# Minibinder design against a DUF2007 domain-containing protein

The target is a DUF2007 domain-containing protein from an Armatimonadota bacterium.

Target sequence: MDMRWYILGERERQRIGQFVAVAAAYDDMTATLVRDHLLQNGIDAAFPPVFTLYWSKPTRIWVHADDEAEALRLLEELRARWVSN

Starting binder sequence: NPPRRSVAGDPEWWRYVYREQGPIVERVMRENRGNPAVVRAIKETLRQIRETFRRIEREEKKKNPDEAKIKRESARLAALFARLAALVIAAQ

Folding the sequences together gives this model.
Amino acid sequence: MDMRWYILGERERQRIGQFVAVAAAYDDMTATLVRDHLLQNGIDAAFPPVFTLYWSKPTRIWVHADDEAEALRLLEELRARWVSN
Amino acid sequence: NPPRRSVAGDPEWWRYVYREQGPIVERVMRENRGNPAVVRAIKETLRQIRETFRRIEREEKKKNPDEAKIKRESARLAALFARLAALVIAAQ
């Protein structure tokens, strides 16, 4: 499966309420995979309902601000496994 | 520090979703102006979303807001946004 997601840099990690954006994905299957990875590791994660016909920009995956550091660590591990093969 | 909320239980999350989806929903209604049943269903769902936000805002302004009520109303928003998404997809 092609990897079509990336980890947001510090300046890109927008905050809304108690939540911070940590990753972005270019399609709903990839966004679901990234979110589900975080969920499987105990991190509550979400992205907005998506209308695929209107995807002009990648969708962001959001976590609670208290989980930011752990989410980033898990995403770094996921990325490393993905690119190592 | 404020109590931690789940995504679905946080009204600020749904306010963000509402802002994000507004232009898309307006475009869908414009593209479907020849199908008034679809447009009416979308408008009614938006009306219910706005009313649910108003109930949450009234509760948030109380001296001792009821967190359980805010969570229930936020869950209602989740259902309404899911319906809105389904209507938008069906209109395609």

All structures and binding effects described here are computed, not measured.

## Arg4Met

Replacing Arg4 in the binder's N-terminal loop with methionine is predicted to improve binding. The arginine lies against target His64 and forms a salt bridge with Asp67, whereas methionine rests on target Gly42 and Asp44. The binder repositions, and its Arg5 reaches target His64 and Asp66, which may compensate. This mutant becomes the best design so far.

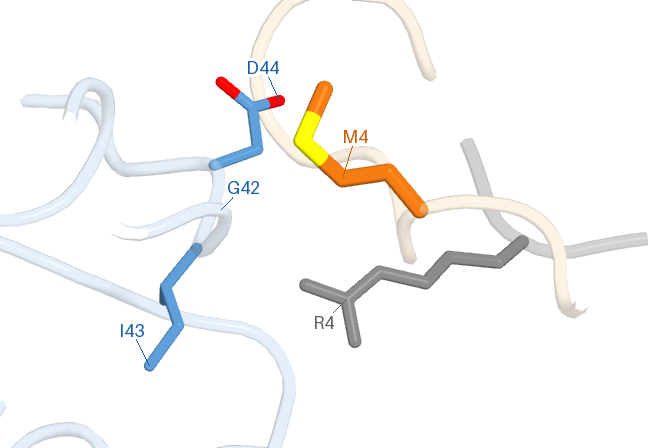
Arg4Met near target Gly42, Ile43 and Asp44, with the old binder overlaid on the new pose (old side chain gray, new orange, target blue). Dashes in these pictures mark polar contacts in a single prediction; the text goes by what most predictions agree on, which may be fewer bonds.

## Ser6Tyr and Glu12Tyr

This mutant is predicted to bind far worse. Binder Ser6, in the N-terminal loop, grazes target Phe19, Asp44 and His64, while Glu12 in helix 1 leans on target Phe19. With two bulky tyrosines, no reliable binding mode emerges, so their effects cannot be separated.

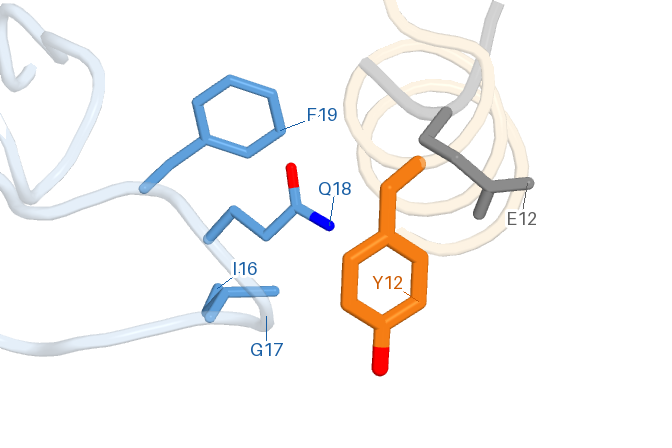
Glu12Tyr with target Ile16, Gly17, Gln18 and Phe19.

## Asp10Pro

Proline at binder loop position 10 comes out behind in the prediction. Like aspartate, it touches target Phe19, but the binder moves and its Val7 loses both Phe19 and a backbone hydrogen bond to target Asp44. The rigid proline may constrain the loop unfavorably.

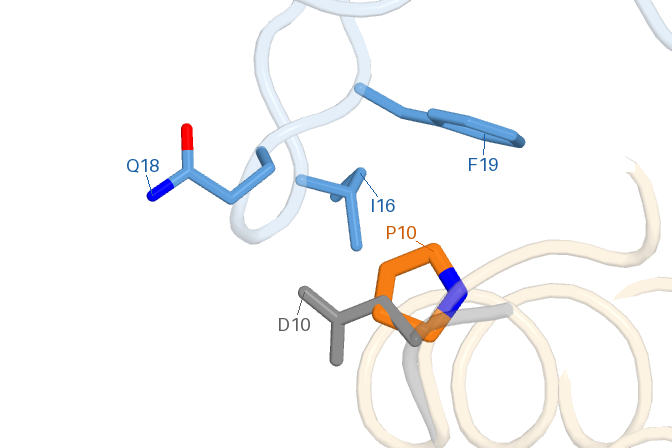
Asp10Pro near target Ile16, Gln18 and Phe19, with the old binder overlaid on the new pose.

## Glu12Tyr and Tyr16Lys

These helix 1 replacements score far below the best design so far and leave the binder's placement uncertain. Lysine removes an aromatic ring that covers target Ile16 and Trp62, a plausible cost. However, Glu12Tyr, beside target Phe19, appears in both mutants that contain it with a large drop and may share the blame.

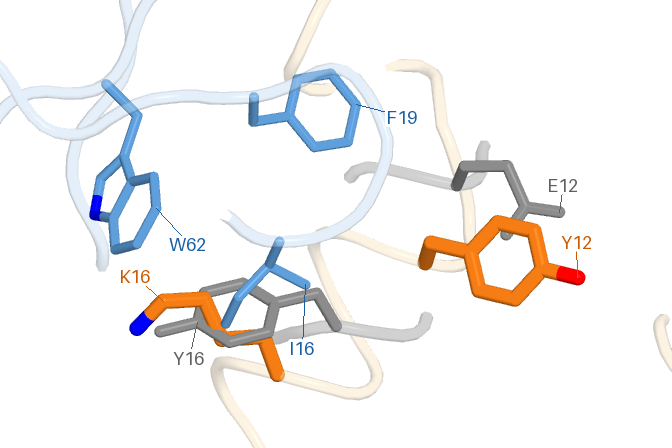
Tyr16Lys and Glu12Tyr with target Ile16, Phe19 and Trp62.

## Phe81Tyr

Phe81Tyr, in binder helix 3, comes out about level in the prediction. Phenylalanine only brushes target Pro49, and tyrosine makes fuller contact without a clear benefit. Phe81 stays.

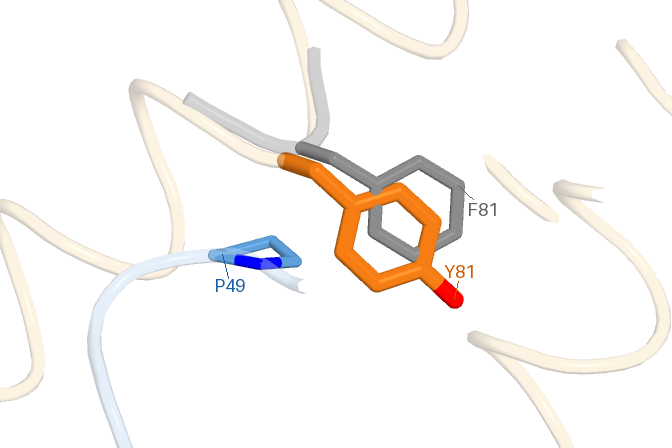
Phe81Tyr beside target Pro49.

## Gly9His and Gln21Trp

Together, these are predicted to bind far worse. In the binder's loop, histidine loses glycine's faint contact with target Asp44. In helix 1, tryptophan keeps glutamine's contact with target Phe51 and adds Pro49, while binder Glu12 leaves target Phe19. Lost loop flexibility or the bulk of tryptophan could be responsible.

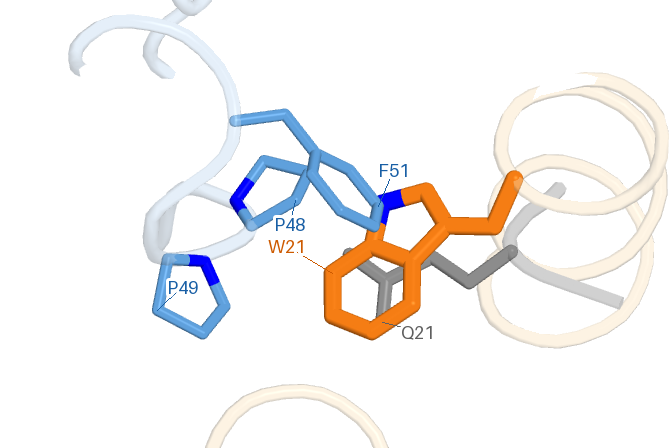
Gln21Trp with target Pro48, Pro49 and Phe51.

## Arg5Ile and Ile89Tyr

The pair falls far behind in the prediction. Binder Arg5 lies along target His64 and forms salt bridges with Asp66 and Asp67, all of which the uncharged isoleucine gives up. In helix 3, position 89 trades contacts with target Val50 and Tyr54 for a hydrogen bond to the Phe51 backbone. Either loss could matter.

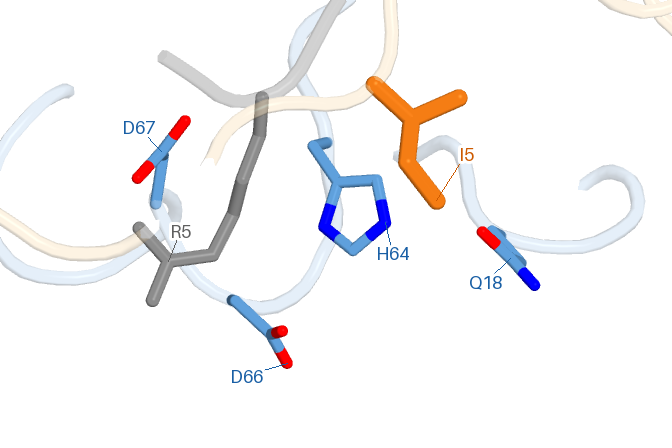
Arg5Ile with target Gln18, His64, Asp66 and Asp67.

## Pro2Lys and Ser6Thr

This double replacement in the N-terminal loop scores below the best design so far. Lysine skims target Asp66, where proline has no lasting contact, and threonine retains only serine's light touch on target Asp44. Binder Arg5 loses its salt bridge to target Asp67, which may explain the decline.

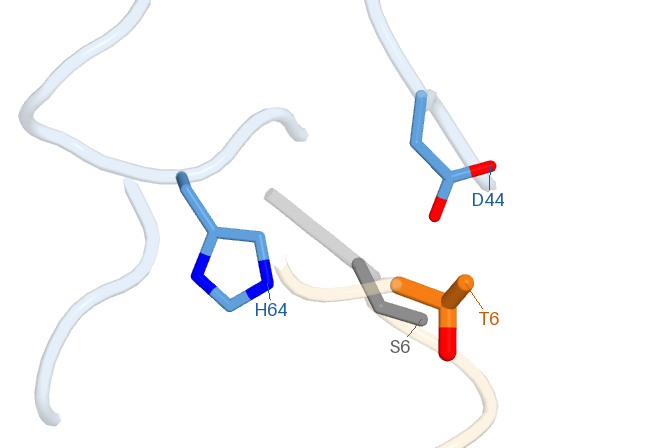
Ser6Thr near target Asp44 and His64.

## Ser6Tyr

On its own, Ser6Tyr is predicted to bind far worse. Tyrosine barely reaches target Asp44, binder Arg5 no longer lies against target Asp66, and binder Ile24 leaves target Phe51. All the mutants with a larger residue at position 6 fall behind, suggesting that the loop needs a small one here.

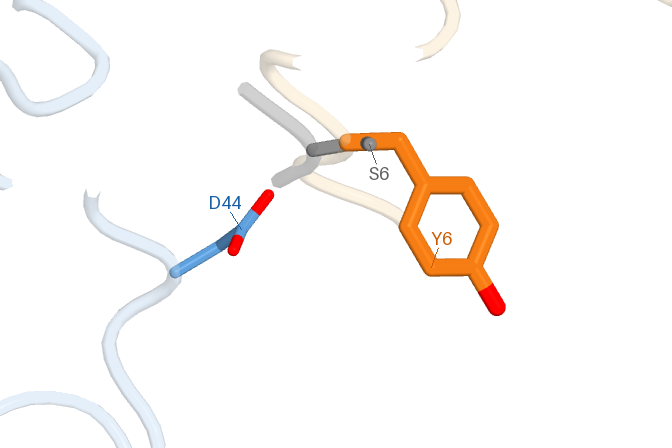
Ser6Tyr near target Asp44.

## Phe81Arg

Arginine at binder position 81 comes out far behind in the prediction, with no dependable placement on the target. Phenylalanine meets target Pro49 only lightly, yet the position is sensitive. Since tyrosine is tolerated, the ring may support the binder's fold, or a charge may suit this nonpolar spot poorly.

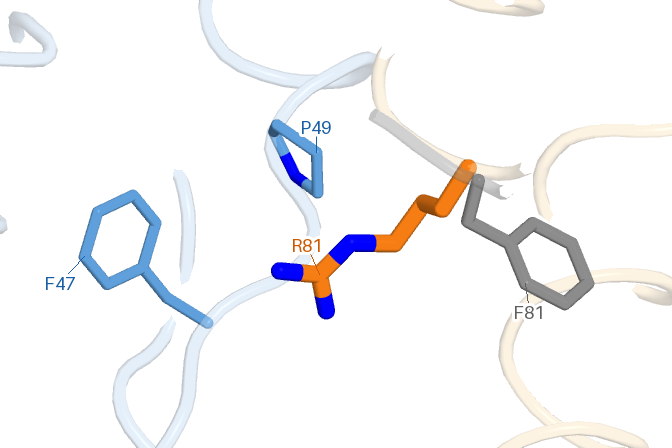
Phe81Arg with target Phe47 and Pro49.

## Trp13Phe and Gln21Lys

These two helix 1 replacements are predicted to bind better. The smaller phenylalanine retains tryptophan's contacts with target Phe19, Ala46, Phe47, Pro48 and Trp62. Lysine, like glutamine, lies against target Phe51, presumably through its nonpolar stem. Binder Val7 gains target Ala45 and Trp62, and binder Val17 gains Pro48, suggesting a closer fit. Neither replacement can be credited alone, and both carry forward.

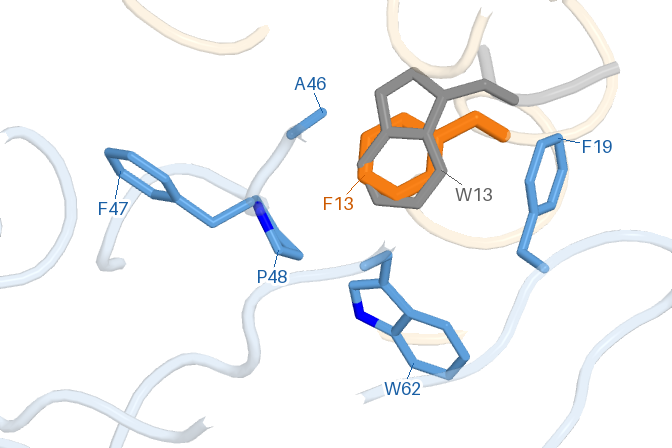
Trp13Phe among target Phe19, Ala46, Phe47, Pro48 and Trp62.

## Phe81Leu and Leu84Phe

Exchanging these helix 3 residues scores far below the new best design. Leu81 loses phenylalanine's light contacts with target Pro49 and Phe51, and Phe84 only grazes target Val50 where leucine sat against Phe51. Binder Val25 also leaves target Phe51. The composition is unchanged, so side-chain shape at each position appears to matter.

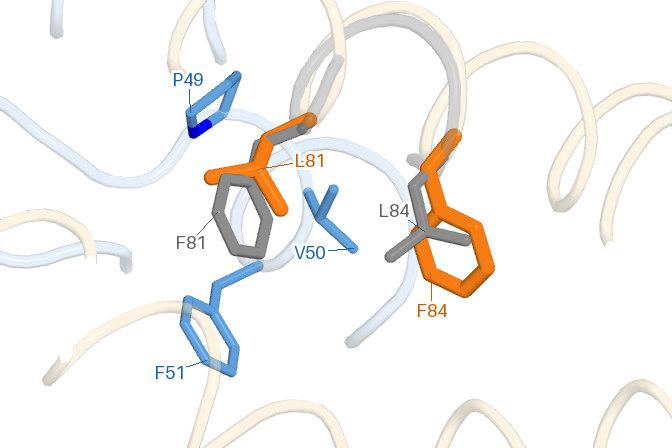
Phe81Leu and Leu84Phe with target Pro49, Val50 and Phe51.

## Met4Arg and Tyr16Phe

This mutant comes out ahead in the prediction and becomes the best design so far. The restored Arg4 leaves methionine's site on target Gly42, Ile43 and Asp44 to regain His64 and the Asp67 salt bridge. Phe16 covers target Ile16 and Trp62 as tyrosine does, without the hydroxyl. New hydrogen bonds join the binder's Arg5 backbone to target His64, and binder Asp10 to target Gln18. Because methionine beat arginine earlier, the gain may come from Phe16 or from arginine suiting the altered helix 1.

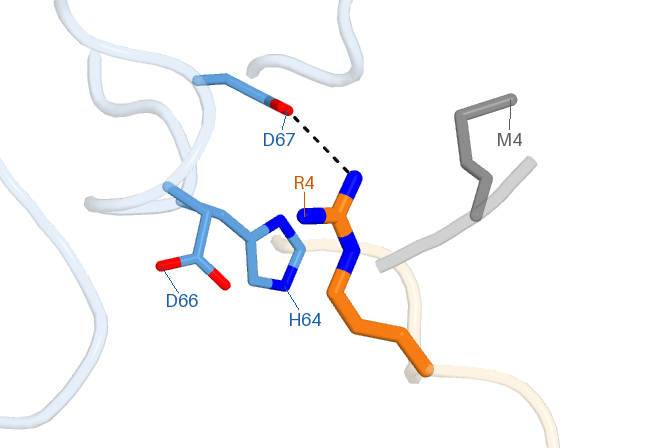
Met4Arg near target His64, Asp66 and Asp67, with the old binder overlaid on the new pose.

## Arg4Glu and Phe13Leu

Predicted binding is far worse with this pair. Glutamate brings a negative charge to the loop position that pairs with target Asp67, and it makes no stable contact. Leucine keeps target Trp62 but loses Phe19, Ala46, Phe47 and Pro48. Charge repulsion and an underfilled hydrophobic site are both plausible causes.

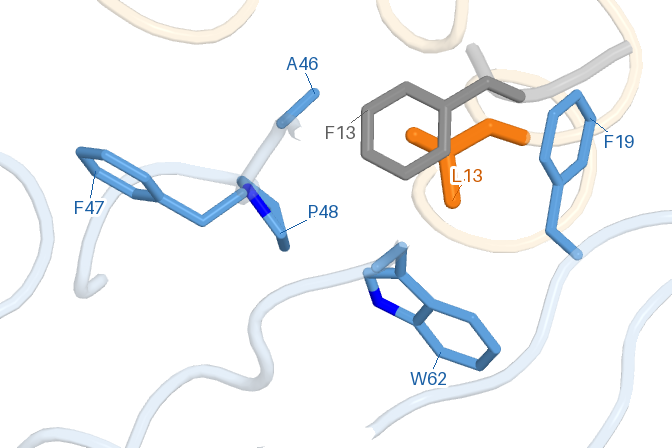
Phe13Leu with target Phe19, Ala46, Phe47, Pro48 and Trp62.

## Ala85Trp and Ile89Val

These helix 3 replacements score far below the best design so far. Tryptophan hydrogen-bonds to the target's Pro49 backbone but loses alanine's contact with Phe51, and the shorter valine no longer reaches target Leu53. Binder Lys21 and Val25 also separate from target Phe51, so the large ring may be crowding that site.

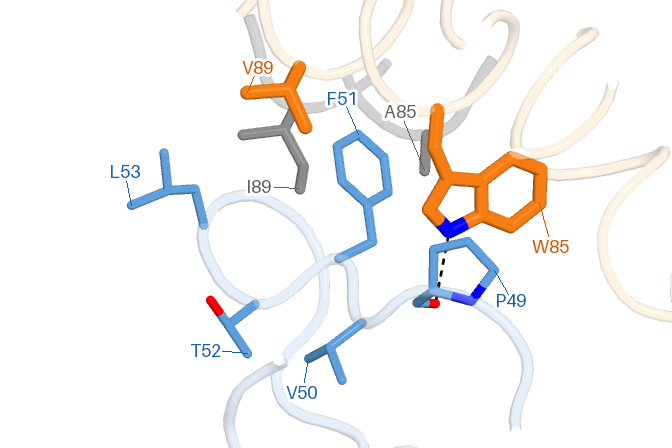
Ala85Trp and Ile89Val along target Pro49 to Leu53.

## Arg5Lys and Val25Ile

This conservative pair is predicted to bind worse. In the binder's loop, lysine keeps arginine's backbone hydrogen bond to target His64, and in helix 1, isoleucine touches target Phe51 as valine does. The contacts do not explain the decline.

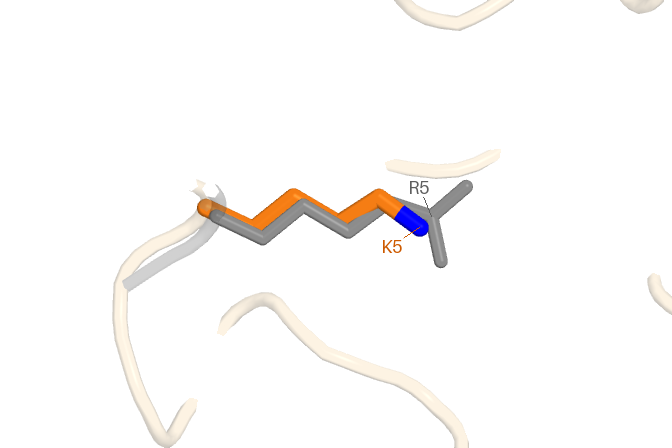
Arg5Lys, with no target residue close enough to be drawn.

## The final design and what the target favors

The best design overall is the mutant made by Met4Arg and Tyr16Phe. It differs from the start by Trp13Phe, Tyr16Phe and Gln21Lys, and is predicted to bind far better, with a confidently modelled interface.

Final sequence: NPPRRSVAGDPEFWRFVYREKGPIVERVMRENRGNPAVVRAIKETLRQIRETFRRIEREEKKKNPDEAKIKRESARLAALFARLAALVIAAQ

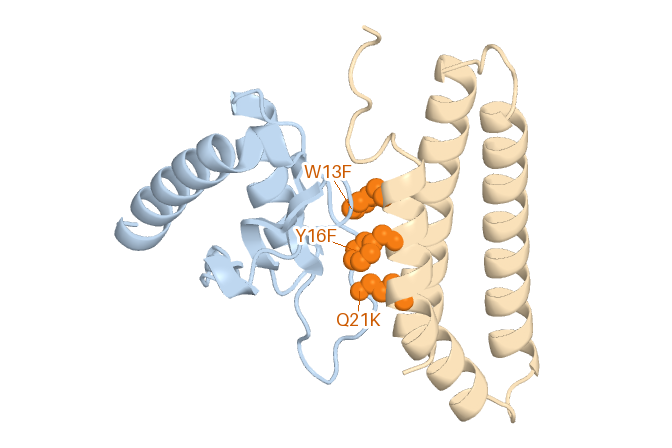
The final complex, with the target pale blue, the binder pale orange and side chains that differ from the start as orange spheres.

The predictions favor aromatic rings on binder helix 1, with Phe13 against target Phe19, Ala46, Phe47, Pro48 and Trp62, and Phe16 over Ile16 and Trp62. Target Phe51 is best surrounded by aliphatic side chains, supplied by binder Lys21, Ile24, Val25, Leu84, Ala85, Val88 and Ile89. Binder position 81, beside target Pro49, accepts phenylalanine or tyrosine.

In the binder's N-terminal loop, the predictions favor an arginine near the acidic target pair Asp66 and Asp67, a small Ser6, Val7 backbone-bonded to target Asp44, and Asp10 beside target Gln18 and Phe19.

They disfavor tyrosine at binder position 6, proline at 10 and arginine at 81. On weaker evidence from paired replacements, they also disfavor an acidic residue at 4, tyrosine at 12, loss of the ring at 13 or 16, and bulky aromatics around target Phe51.